# Side-chain changes in a minibinder against a Brassica TPR protein

Target, an At2g35280-like TPR domain-containing protein from Brassica, or one domain of it: MTDQYNRDWRRILSQLKIIDGRRNITTEELGQLYKHLKLRMFTTHPLKTLSIYGCIMKQCRDYGNPQAHYIEGIVQYFQCNRTGKGLFHLEQAANGLYDDGIYLYGLLLLCRGNIEEGINKLPSLGWETNTERYLLLSRKDIASTCNV

Starting minibinder: SLKKEVKKILKELKRAMKEFGIDAPEELEKVKDLLEEMADIYDKAKSGSGKKFDKKEFKKKGKKILDILKKIFKKN

The site is largely helical and nonpolar. Binder helix 1 runs along target P46, Y103 and L107, passing the charged R40 and D100. Helix 2 meets target L107 and I119, and helix 3 covers F78, L110, C111 and I115.

All structures and effects come from computation, with none measured in an experiment. Each step changes the best design so far, called the reference, and is compared with it.

## Step 1: E5Q+K59T

For binding to the target, E5Q+K59T is predicted to be inconsequential. Q5 keeps the hydrogen bond to target S124 but loses the one to Y103, and T59 gives up the lysine's contact with target I115. These contacts appear dispensable. The reference stays.

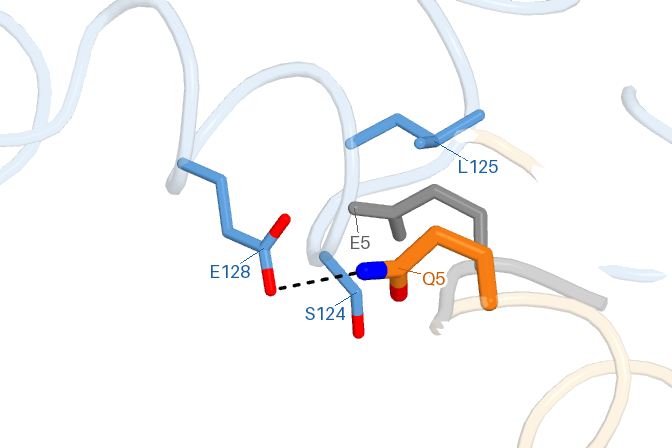
E5Q near target S124, L125 and E128, with the old side chain gray, the new one orange and target residues blue. Only one of the repeated predictions is pictured each time, with dashes for its possible hydrogen bonds; a bond that most other predictions lack is treated as absent in the text.

## Step 2: F73W

One would expect the F73W variant to bind about as tightly as the reference. The larger ring in helix 3 keeps target F78 and also reaches I74, while binder E19 trades its packing for a salt bridge with target R40. There seems to be room for tryptophan but no net reward, and it is not kept.

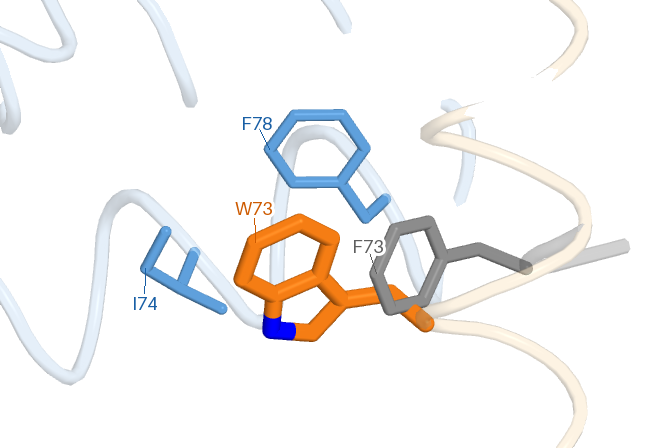
F73W beside target I74 and F78.

## Step 3: G62M

With G62M, the binder is predicted to bind far less strongly. The helix 3 glycine only grazes target C111. Methionine presses against L110 and C111, the binder shifts, and its L35 and L66 lose target L107 and R112, respectively. Close approach here probably leaves no room for a long side chain, so G62 stays.

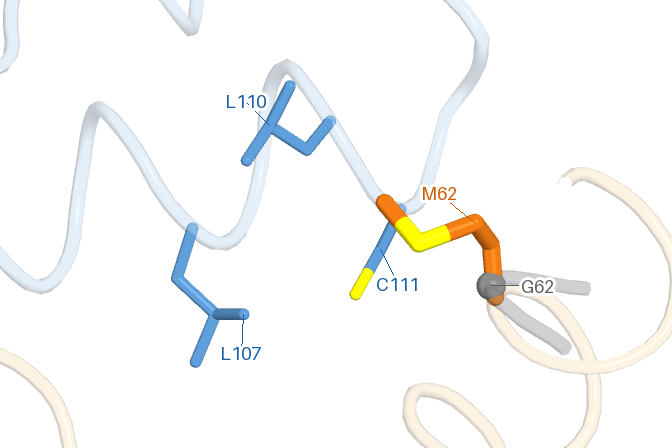
G62M beside target L107, L110 and C111.

## Step 4: F53L+K55F

F53L+K55F makes predicted binding essentially no different. Loop residue 53 and helix 3 residue 55 both still lie against target I115, and F55 adds G113 as the binder repositions. This patch seems to accept varied side chains. Neither change is kept.

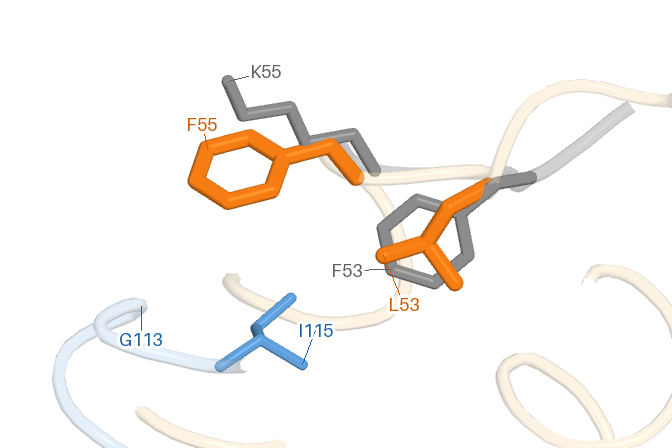
F53L+K55F near target G113 and I115, with the old binder overlaid on the new pose.

## Step 5: L35I+L66F

For predicted binding, L35I+L66F is very harmful. In the reference, L35 contacts target L107, and L66 contacts C111 and R112. The variant cannot be placed reliably, so its contacts are unknown. Branching near the backbone at 35 or ring bulk at 66 could spoil the fit, and both are discarded.

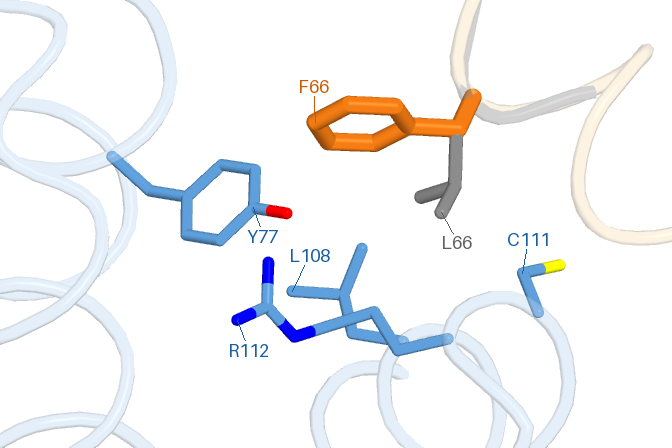
L66F near target Y77, L108, C111 and R112, with the variant overlaid on the earlier pose.

## Step 6: K8M+Y42V

One would expect the K8M+Y42V variant to bind much more weakly than the reference. Methionine cannot reproduce the hydrogen bond from K8 to target Y103, and valine is much shorter than the helix 2 tyrosine that rests on target I119. No dependable binding geometry emerges to distinguish these explanations. The pair is dropped.

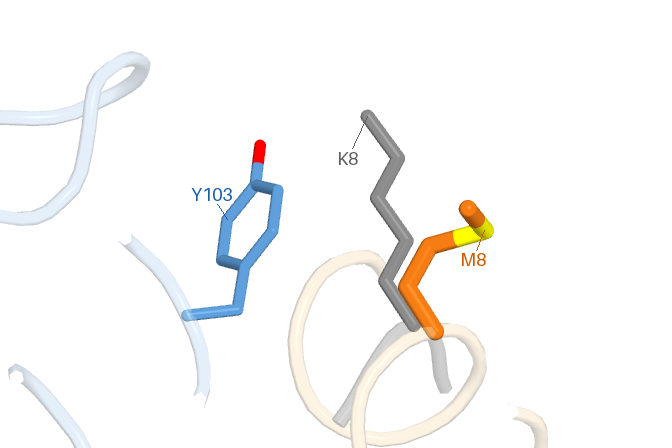
K8M near target Y103, with the variant overlaid on the earlier pose.

## Step 7: F58M+K59L

Changed by F58M+K59L, the binder is expected to bind about as strongly. M58 keeps target I115 but loses L110, and L59 moves from I115 to G113. Binder F53 and K55 also leave I115, suggesting that it need not be covered from every side. The reference stands.

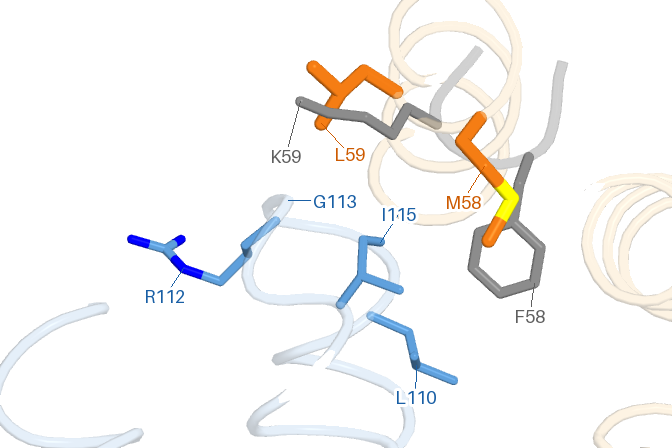
F58M+K59L beside target L110, R112, G113 and I115.

## Step 8: I9W+F58M

I9W+F58M makes predicted binding much weaker. I9 sits on target Y103 and L107, whereas W9 reaches D100, Y103 and L104 and hydrogen-bonds to Y70. The binder shifts, M58 lands on target I119, and binder R15 loses its salt bridge with D100. Since step 7 tolerates M58, the bulky tryptophan is the likelier cause. Neither change is retained.

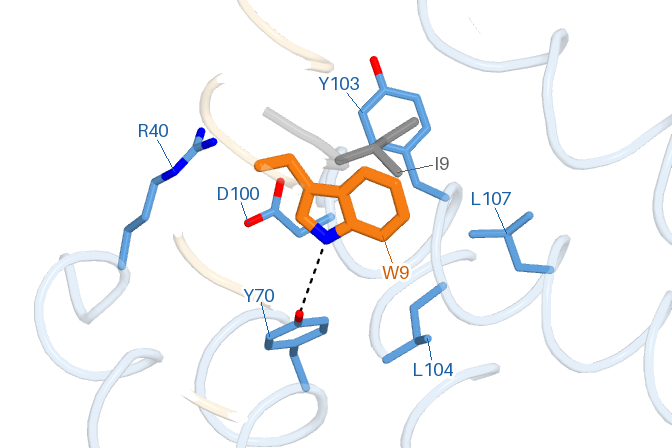
I9W among target Y70, D100, Y103, L104 and L107, with the old binder overlaid on the new pose.

## Step 9: I9T

For binding to the target, I9T is predicted to be harmful. Threonine keeps target L107 but no longer reaches Y103. Being smaller and more polar, it probably covers this nonpolar surface less well. Together with step 8, this suggests a medium-sized hydrophobic residue fits best, and I9 stays.

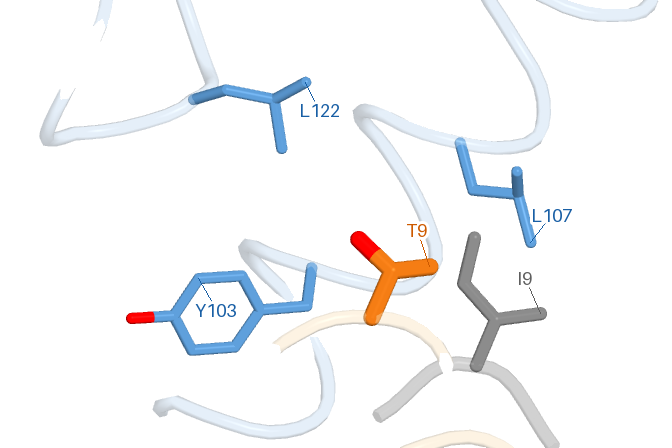
I9T near target Y103, L107 and L122.

## Step 10: R15K+E19S

One would expect the R15K+E19S variant to bind more tightly than the reference. K15 preserves the salt bridge with target D100 and, in this model, avoids the arginine's proximity to the like-charged R40. S19 gives up target T44, keeps P46 and hydrogen-bonds to the T43 backbone. Either less repulsion or the compact hydroxyl side chain could help. The pair becomes the reference.

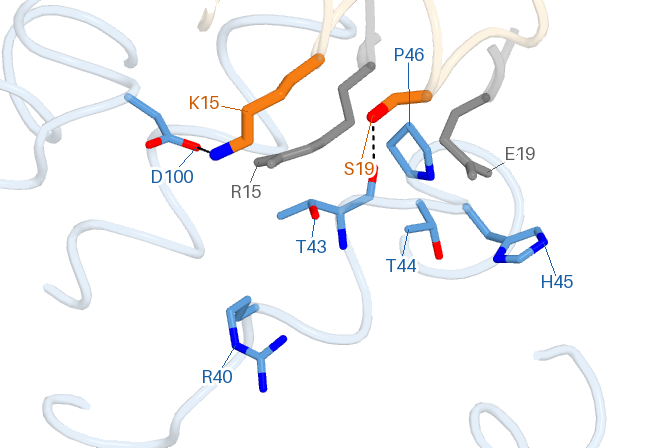
R15K+E19S near target R40, T43, T44, P46 and D100.

## Step 11: S19T+Y42V

With S19T+Y42V, the binder is predicted to bind far less strongly. T19 keeps the T43 hydrogen bond and adds target T44, though binder K15 again nears R40. V42 scarcely reaches target I119, and binder L2 loses I119 and L125. Y42V is shared with step 6, which makes it the main suspect without isolating it. The reference stays.

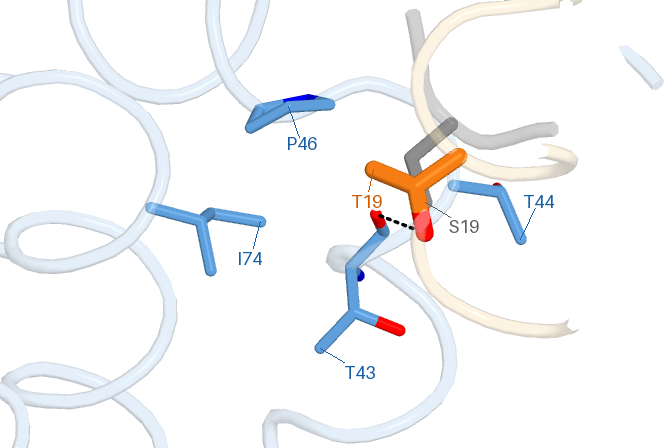
S19T near target T43, T44, P46 and I74.

## Step 12: E5R

E5R makes predicted binding stronger. The glutamate hydrogen-bonds to target S124 and lies against L122, S124 and L125. Arginine instead bonds to the L122 backbone and rests on L122 and P123, while binder Y42 gains target I115 and L69 loses F78. A long hydrogen-bond donor may suit this helix end, where backbone carbonyls tend to be exposed. E5R is carried forward.

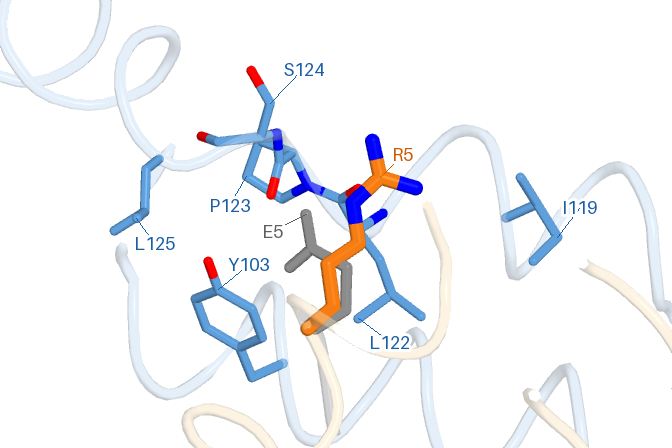
E5R near target L122, P123, S124 and L125.

## Step 13: M38H+F73Y

For predicted binding, M38H+F73Y is very harmful. H38 in helix 2, like the methionine, only brushes target L110, now along with C111. Y73 adds target I74 and a backbone hydrogen bond to Q79, but the binder shifts and K15 loses its D100 salt bridge. Both changes add polarity near nonpolar surface, and either could be responsible. Neither is kept.

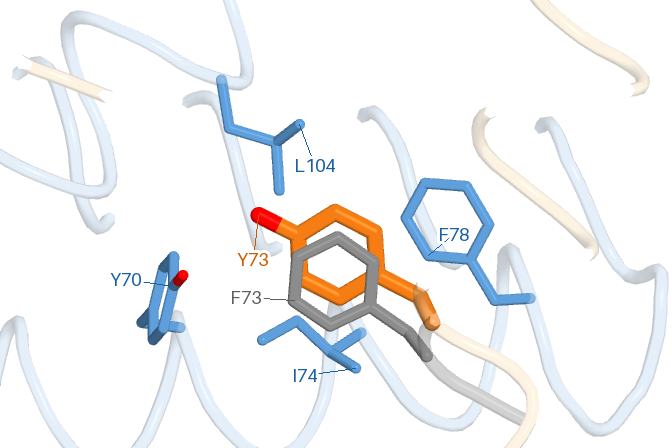
F73Y near target Y70, I74, F78 and L104, with the old binder overlaid on the new pose.

## Step 14: K46S+L69I

One would expect the K46S+L69I variant to bind more tightly than the reference. Binder K46 only skims target E116, and serine makes no lasting contact. L69 hardly meets target L108, whereas I69 restores packing against F78. That nonpolar contact plausibly helps, although the changes are not separated and R5 loses its hydrogen bond. Both enter the reference.

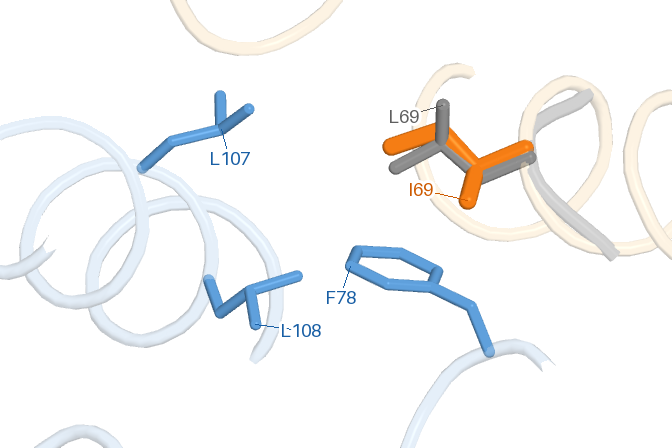
L69I near target F78, L107 and L108.

## Step 15: F53Y+L66A

Changed by F53Y+L66A, the binder is expected to bind far less strongly. Y53 keeps target I115, but A66 loses C111 and R112 and only grazes F78, and the binder moves. Alanine probably leaves a gap. Leucine may be the fitting size, although this variant and the one in step 5 each carry a second change. The reference stands.

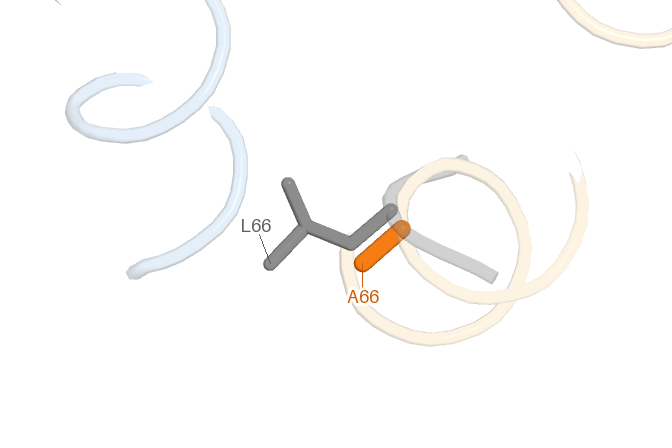
L66A, with the old binder overlaid on the new pose and no target residue close enough to draw.

## Step 16: F58Y+F73L

F58Y+F73L makes predicted binding much weaker. Y58 keeps target L110 and I115 and adds a hydrogen bond to the L110 backbone. L73 keeps target F78 and bonds to Q79 through its own backbone. Helix 1 loses contacts with target L122 and T44, but the contacts do not readily explain so large a drop. Both changes are discarded.

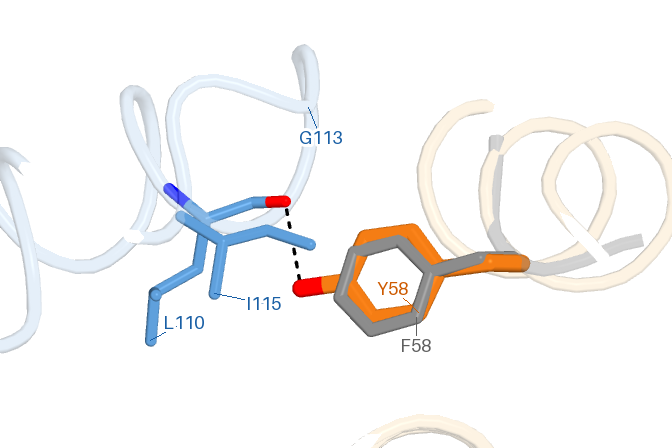
F58Y near target L110, G113 and I115, with the old binder overlaid on the new pose.

## Step 17: K15R+Y42S

For binding to the target, K15R+Y42S is predicted to be very harmful. R15 keeps the D100 salt bridge and adds a hydrogen bond to target T43; both it and the reference lysine lie near R40. S42 no longer holds target I119, and binder L2 loses L110 and I119. As in step 11, shortening residue 42 may loosen this end of the interface. The reference stays.

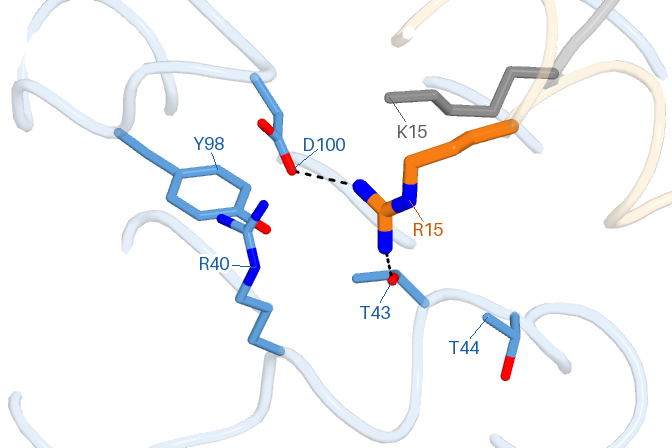
K15R near target R40, T43, T44 and D100.

## Step 18: F20L+Y42L

One would expect the F20L+Y42L variant to bind much more weakly than the reference. F20 in helix 1 nestles among target P46, L47, I74, V75 and Q79, while Y42 covers I119. Leucines may underfill either site, but the modelled complex is too uncertain to tell. Neither is kept.

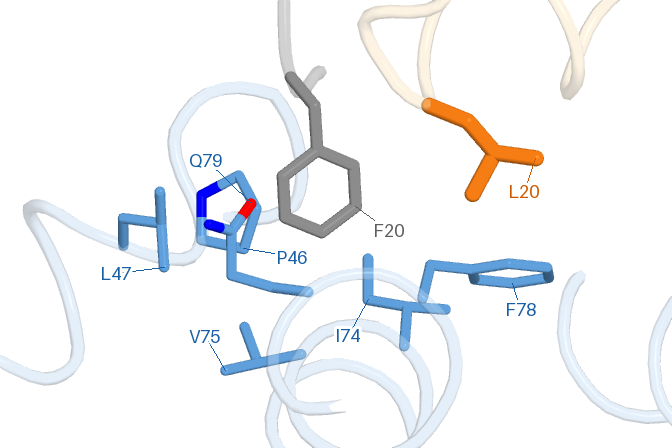
F20L near target P46, L47, I74, V75, F78 and Q79, with the variant overlaid on the earlier pose.

## What the target wants from a binder

The best design, from step 14, carries E5R+R15K+E19S+K46S+L69I. Its interface is modelled with confidence, and its predicted binding is far stronger than that of the start.

Final sequence: SLKKRVKKILKELKKAMKSFGIDAPEELEKVKDLLEEMADIYDKASSGSGKKFDKKEFKKKGKKILDIIKKIFKKN

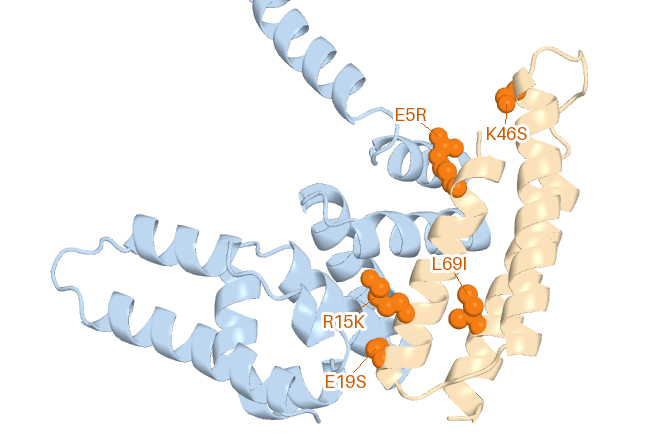
The final complex, with the target pale blue, the binder pale orange and side chains that differ from the start as orange spheres.

The predictions favor closely fitted nonpolar packing: binder I9 and L35 on target L107, F20 around P46 and V75, F58 on L110 and I115, I65 and L66 on C111, and I69 and F73 on F78. Tyrosine at 42, against target I119, appears important, since every variant replacing it fares far worse, though always with a second change.

Among polar positions, the predictions favor arginine at 5 beside target L122 and P123, and lysine at 15 opposite D100 together with serine at 19 near P46. Positions 53, 55 and 59 appear more permissive.

They disfavor a long side chain at 62, a small polar one at 9, and probably added bulk at 9 or a marked size change at 66. Extra contacts or hydrogen bonds alone are a poor guide, because several variants gain them while predicted binding falls.